The target is a bacterial DUF952 domain-containing protein.

Target sequence: MLIYKILRRPEWDALCAAGETAGAPVDLADGFIHFSTAAQVVETAAKHFATESDLVLVAVAIEPLGADLKWEVSRGGALFPHLYRRLRRADVVWDTALPLGLCGHIFPEALL

Starting nanobody sequence: EVQLVESGGGLVQPGGSLTLSCAASGFTFTEYIDAWYRQAPGKKRELVAGILDESHIQYMDSVKGRFTISRDNAKNSVYLQMNSLRAEDTAVYYCARQDLSVPSGGPGLHWGQGTLVTVSS

The two are predicted to dock like this:
Amino acid sequence: MLIYKILRRPEWDALCAAGETAGAPVDLADGFIHFSTAAQVVETAAKHFATESDLVLVAVAIEPLGADLKWEVSRGGALFPHLYRRLRRADVVWDTALPLGLCGHIFPEALL
Amino acid sequence: EVQLVESGGGLVQPGGSLTLSCAASGFTFTEYIDAWYRQAPGKKRELVAGILDESHIQYMDSVKGRFTISRDNAKNSVYLQMNSLRAEDTAVYYCARQDLSVPSGGPGLHWGQGTLVTVSS
């Protein structure tokens, strides 16, 4: 099963250069890396990245994450996947550009 | 139409046990979390336990070691075994199912109507 992180291009480049990241500024502030499910990621983009371009959609499998992945209540009373360690480049299953279109970001068809 | 129906609530003495059941129907998605939430009068609804699979089960701290969530995929049912019940466990318990795989314009979280658990002498 895949979970998704939306990164800004500089954040993605930093992950690739260092091999790992503690996350975006909000993740550092909260003490864990915020992820979204396939059902959550479109709304995450709309609420937190609405006018931003040059984003990267990053897919991570949950099975190798083990106990470091916790499902915690957040937006709307729903459970969201939170990673309680650094994200490694090796954890990434795939990445793709997440372009901003006229009616929001354009997600991969397979995710839809 | 999707539906979650809870059962098994009732009056029980402190230290007693109950099993809550939740029957799911009408769901078509294949990746989901089943959860139990509870709401005591005048309090916020809170997560009690959640299950994605046997390797991803979570409990709130105050119920760890006393409550066990389980799932029977063949019966499309989820259970909460509640042992060593205390007065503070008194609440309406809600079954919930959260869609993990299909982006939609609707809410990803579906609720049952609730079952009352009263822990009292």

All structures here were computed, so every effect on binding is a prediction rather than a measurement.

## Round 1: I33V

The nanobody's I33, in CDR1, rested against target W71 and L79, and I33V shortened it by one carbon. Predicted binding was sharply reduced, so the starting design remained the baseline.

The variant could not be placed reliably on the target. Valine is still hydrophobic, which suggests that this spot depended on the extra reach of isoleucine.

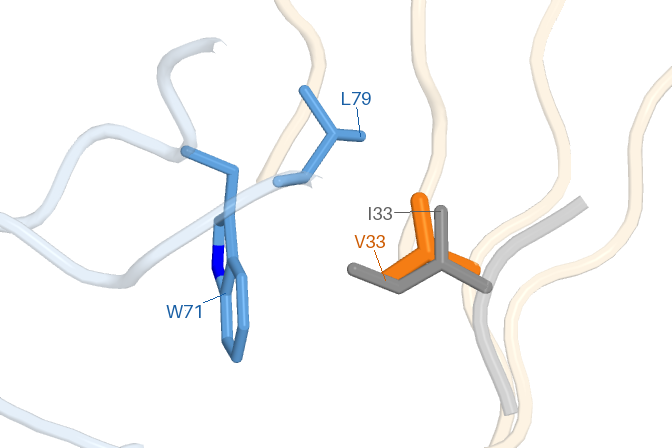
I33V beside target W71 and L79, with the old side chain in gray, the new one in orange and target residues in blue. Throughout, dashed lines are the polar contacts of just the one model drawn; the discussion ignores those that don't recur across predictions.

## Round 2: V102Q

V102Q put a longer, polar side chain in CDR3, where valine had only grazed target A39. The edit was predicted to be roughly neutral and was not kept.

Glutamine brushed A39 just as lightly. With so little of either side chain engaged, there was probably little to gain or lose.

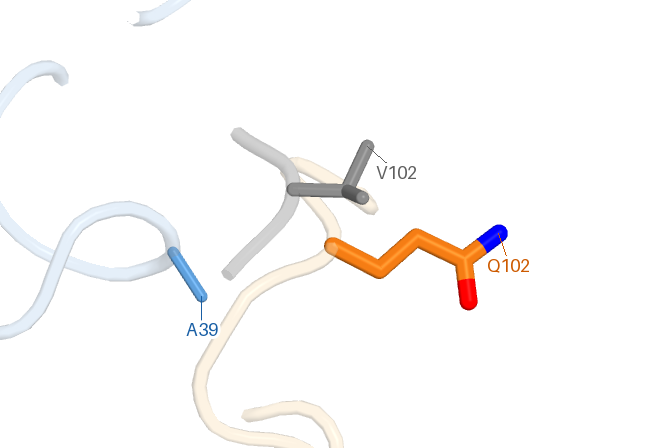
V102Q shown with target A39.

## Round 3: Q58R

In CDR2, Q58R replaced a glutamine that lay against target K70 and W71. It was predicted to destabilize the complex severely and was dropped.

No dependable binding pose emerged. Arginine is longer than glutamine and positively charged, so crowding and repulsion from the target's K70 are both plausible causes.

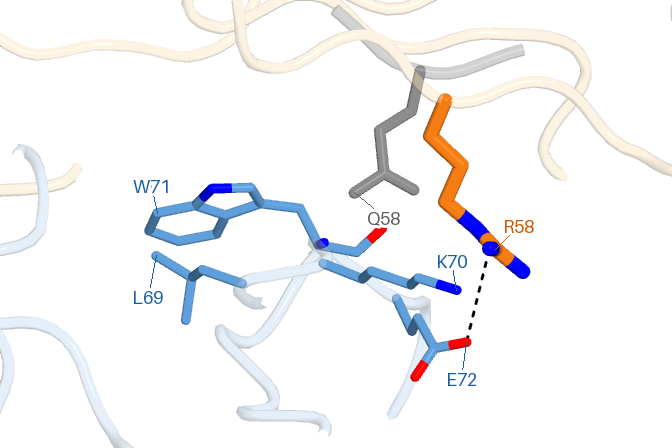
Q58R alongside target L69, K70, W71 and E72.

## Round 4: Q98S

The nanobody's Q98, in CDR3, contacted target A78 and L79 and hydrogen-bonded to the L79 backbone. With Q98S, predicted binding was greatly reduced, and the baseline stood.

The modeled complex was too uncertain to show new contacts. Serine can form hydrogen bonds too, but it was probably too short to reach the same backbone or fill the same space.

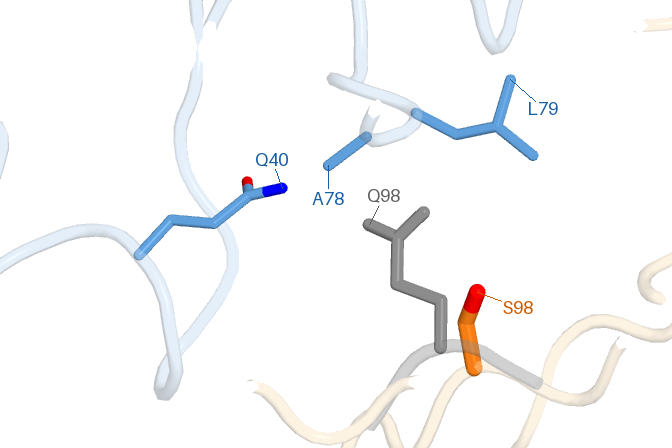
Q98S near target Q40, A78 and L79.

## Round 5: E31F and Q58L

Two polar nanobody residues became hydrophobic: E31F at a contact with target M1, and Q58L against target K70 and W71. The pair was predicted to be deleterious and was set aside.

The variant had no convincing pose, and neither edit was tested alone. Added hydrophobic surface tends to help only when it fits its neighbors, which may not have happened here.

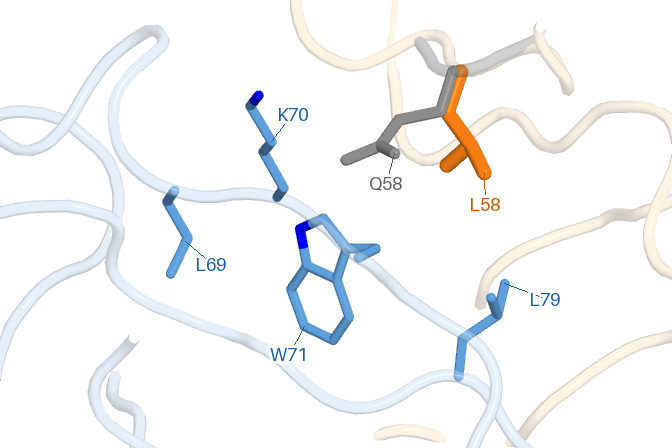
Q58L with target L69, K70, W71 and L79.

## Round 6: L52S and Q98F

L52S shrank a CDR2 residue that touched target W71, while Q98F replaced the glutamine that engaged target A78 and L79. Together they were predicted to destabilize the complex strongly, and neither was kept.

The nanobody's placement became uncertain. A phenylalanine side chain cannot supply glutamine's hydrogen bond to the target backbone, and serine offers little to a tryptophan ring, so either edit could have contributed.

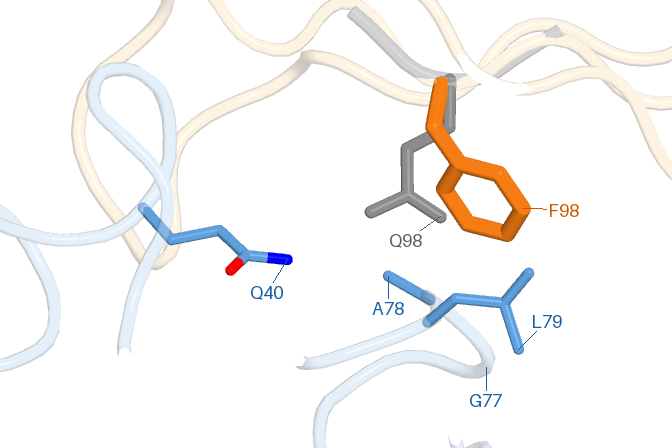
Q98F near target Q40, G77, A78 and L79, with the variant laid onto the earlier design's pose.

## Round 7: E31R and I33N

Within CDR1, E31R reversed the charge next to target M1, and I33N made the contact with target W71 and L79 polar. Predicted binding was heavily reduced, leaving the baseline in place.

There was no trustworthy pose to inspect. Given round 1, the loss of isoleucine is a reasonable suspect, as an amide is a poor match for hydrophobic neighbors. The charge reversal may also have mattered.

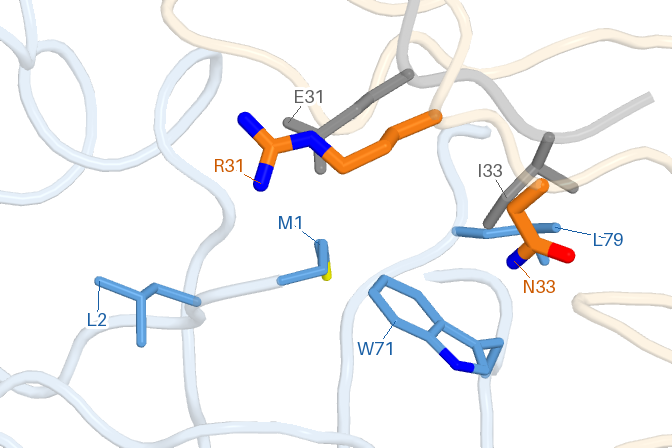
I33N and E31R with target M1, L2, W71 and L79.

## Round 8: D99N

D99N removed a negative charge from a CDR3 residue that only skimmed target A39. Predicted binding was improved, and this variant became the baseline.

Asparagine made the same marginal contact, but its surroundings changed. Nanobody S101 gained a backbone-to-backbone hydrogen bond with target A39, and nanobody V102 reached target L111. Meanwhile, the nanobody's L47 and L52 eased away from target V73 and W71, respectively. The neutral side chain may have helped indirectly, by letting CDR3 settle differently.

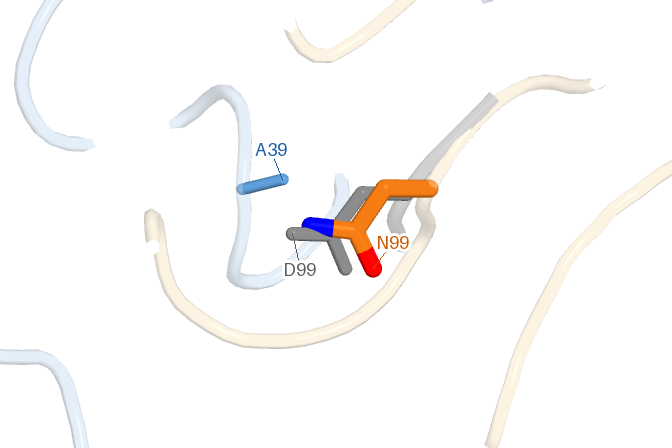
D99N shown with target A39.

## Round 9: Q98F

Q98F was now tried alone, replacing the nanobody glutamine that still lay against target A78 and L79 and bonded to the L79 backbone. It was predicted to be highly deleterious and was discarded.

Again the pose was unresolved. With both a small polar residue and a large aromatic one disfavored, the position appeared to need glutamine's combination of length and hydrogen bonding.

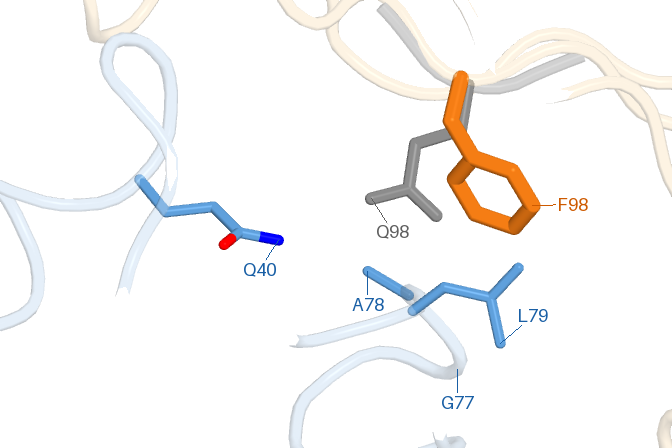
Q98F beside target Q40, G77, A78 and L79.

## Round 10: Q98E and V102R

Q98E placed a negative charge at the CDR3 contact with target A78 and L79, and V102R placed a positive one where valine met target L111. Predicted binding was reduced by a wide margin, so the baseline held.

The contacts do not explain this well. Nanobody E98 retained the glutamine's contacts and added a hydrogen bond to target Q40, while nanobody R102 still met target L111. Elsewhere, packing was both gained and lost. The cost of drawing charged groups out of water is one possible reason, though the two edits cannot be separated.

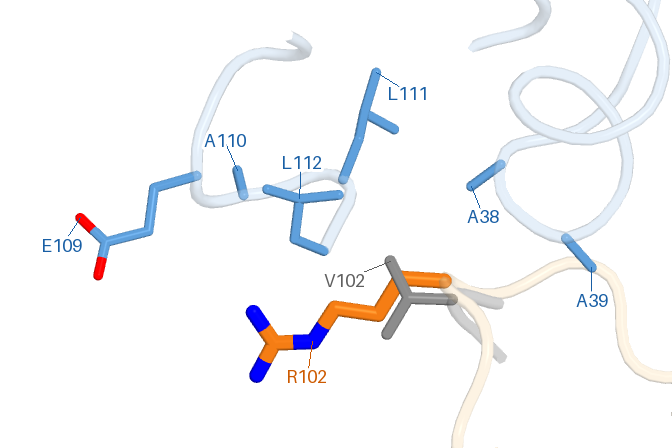
V102R with target A38, A39 and E109 through L112.

## Round 11: E31V and S101W

E31V changed a nanobody residue that by now only brushed target M1. S101W added a large ring where the nanobody backbone hydrogen-bonded to target A39. The combination was predicted to destabilize the complex and was not carried forward.

The new valine had no consistent target contact, and the tryptophan merely grazed A39, without the backbone bond. Its bulk may have shifted the loop while offering little packing in return.

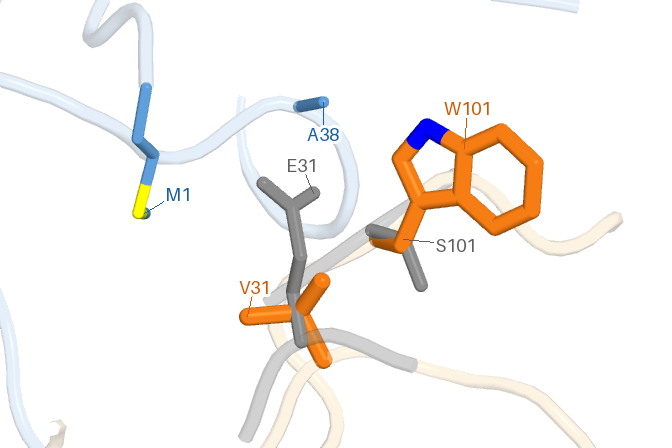
S101W and E31V with target M1 and A38.

## Round 12: L52F, S55A and G108F

L52F enlarged a CDR2 residue in faint contact with target I62 and W71. It came with S55A in CDR2 and G108F in CDR3, both at positions without a lasting target contact. The trio was predicted to be beneficial and became the baseline.

Nanobody F52 settled against target M1 and I62, and nanobody F108 covered target A39, Q40 and A78, while the new alanine stayed unengaged. Nanobody H56 gained a hydrogen bond to the backbone of target G66, although nanobody Q58 and S101 lost theirs to target W71 and A39. The rings plausibly reached surface that the smaller residues had left open, but no edit was isolated.

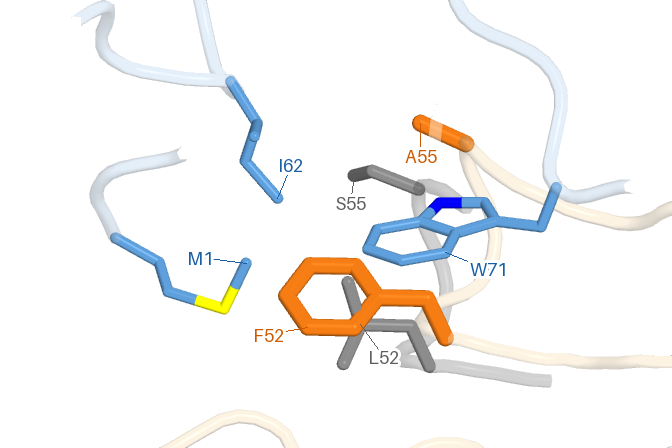
L52F and S55A with target M1, I62 and W71.

## Round 13: Q58T and G105S

Q58T shortened the nanobody side chain lying against target K70 and W71, and G105S altered a CDR3 position with no regular target contact. Predicted binding was greatly improved, and both edits entered the baseline.

Threonine touched target W71 and L79 only lightly, and the serine found no steady partner, but nanobody F52 now also rested on target W71. A compact residue at position 58 may have made room for that contact, or serine may have steadied CDR3. The contacts alone hardly account for so large a gain.

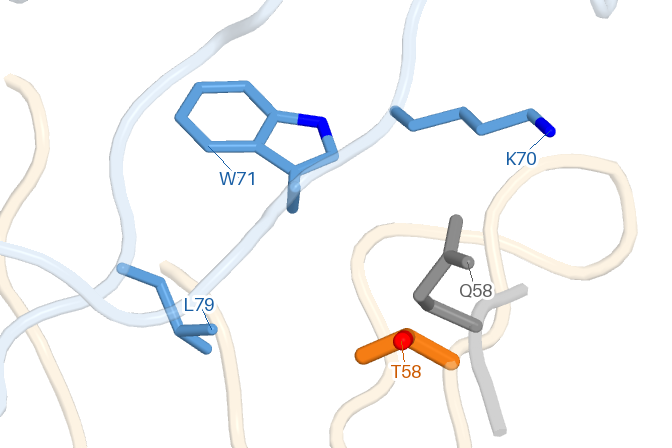
Q58T near target K70, W71 and L79.

## Round 14: T58Q and F108G

T58Q and F108G restored two starting residues, replacing the threonine that skimmed target W71 and L79 and the ring that covered target A39, Q40 and A78. This was predicted to destabilize the complex markedly, so the baseline was retained.

Glutamine returned to target K70 and W71, glycine lost the ring's contacts, and nanobody L109 came away from target A78. Hydrogen bonds gained from nanobody S101 and S104 to the target backbone apparently did not compensate. The result supports T58, F108 or both in the nanobody, without showing which mattered more.

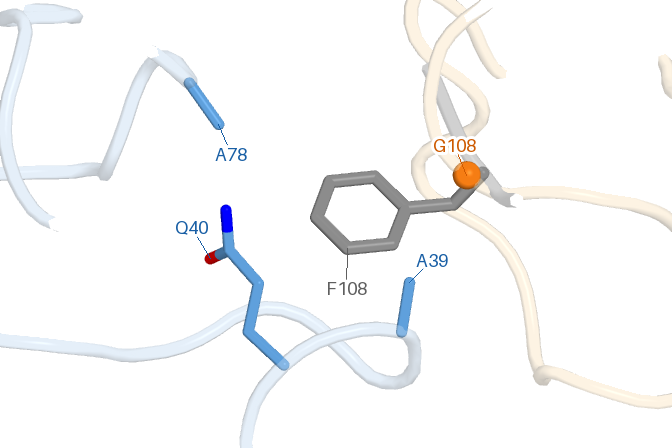
F108G beside target A39, Q40 and A78.

## Round 15: T58F, Q98W and S101L

Three nanobody side chains grew. T58F and S101L changed light contacts, the former with target W71 and L79 and the latter with target A38 and A39, while Q98W replaced the glutamine bonded to target L79. The set was predicted to be strongly deleterious and was dropped.

No reliable arrangement of the complex was found. Losing Q98 had been enough to cause this in rounds 4 and 9, making it a likely contributor, though the other bulky residues could have added strain.

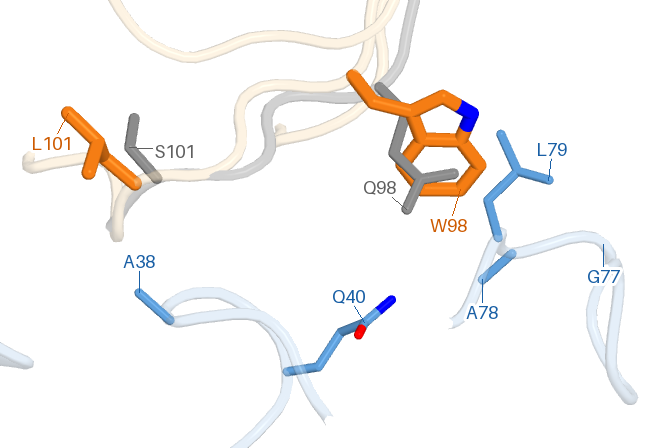
Q98W and S101L with target A38, Q40, G77, A78 and L79.

## Round 16: F52V, L100Y and V102L

F52V removed the nanobody ring lying on target M1, I62 and W71. In CDR3, L100Y changed a contact with target M1, T37 and W71, and V102L changed one with target A38, L111 and L112. Predicted binding was steeply reduced, and the edits were not adopted.

The valine at position 52 kept only target W71, and the leucine at 102 traded its position's former partners for target A39. Tyrosine retained the old packing, added target L2, and formed hydrogen bonds with target L2, T37 and A39. The lost hydrophobic packing may have outweighed these bonds, but tyrosine's own effect remained unknown.

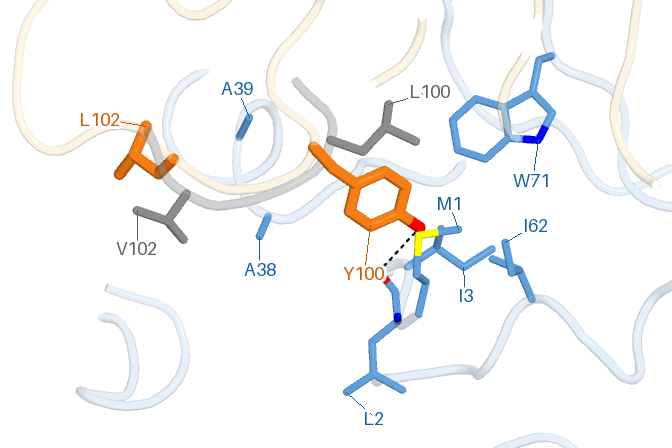
L100Y and V102L with target M1, L2, I3, A38, A39, I62 and W71.

## What the predictions favor

The best design came from round 13. It carried L52F, S55A, Q58T, D99N, G105S and G108F, had a confidently modeled interface, and showed greatly improved predicted binding over the start.

Final nanobody sequence: EVQLVESGGGLVQPGGSLTLSCAASGFTFTEYIDAWYRQAPGKKRELVAGIFDEAHITYMDSVKGRFTISRDNAKNSVYLQMNSLRAEDTAVYYCARQNLSVPSSGPFLHWGQGTLVTVSS

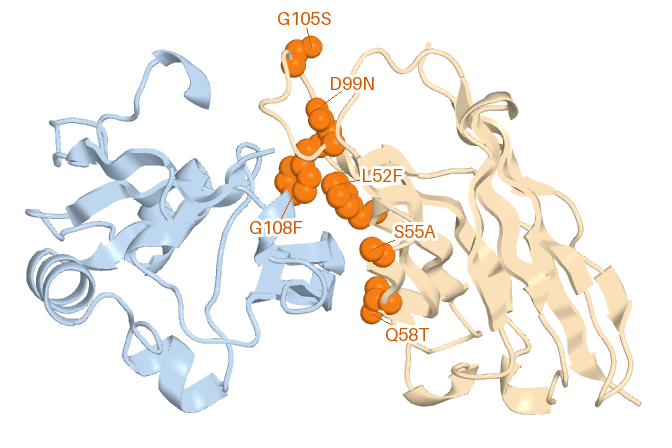
The whole final complex, with the target in pale blue, the nanobody in pale orange and side chains that differ from the start as orange spheres.

The predictions favor close hydrophobic coverage of target M1, W71 and L79, supplied by the nanobody's I33, L47, F52 and L100. They also favor a design whose CDR3 lays an aromatic F108 over target A39, Q40 and A78, with a small hydrophobic V102 against target A38, L111 and L112. Of these, only I33 was shown to matter by a single edit.

Among the nanobody's polar residues, the clearest preferences are glutamine at 98, bonded to the backbone of target L79, and neutral asparagine over aspartate at 99. Nanobody Y37 and H56 add modeled hydrogen bonds to the backbones of target G77 and G66, and a compact threonine at nanobody position 58 was favored together with serine at 105.

The predictions argue against trimming the nanobody's I33, replacing its Q98 or putting arginine at 58. With less certainty, they also disfavor bulky residues at its position 101 and giving up well-fitted hydrophobic contacts in exchange for extra hydrogen bonds.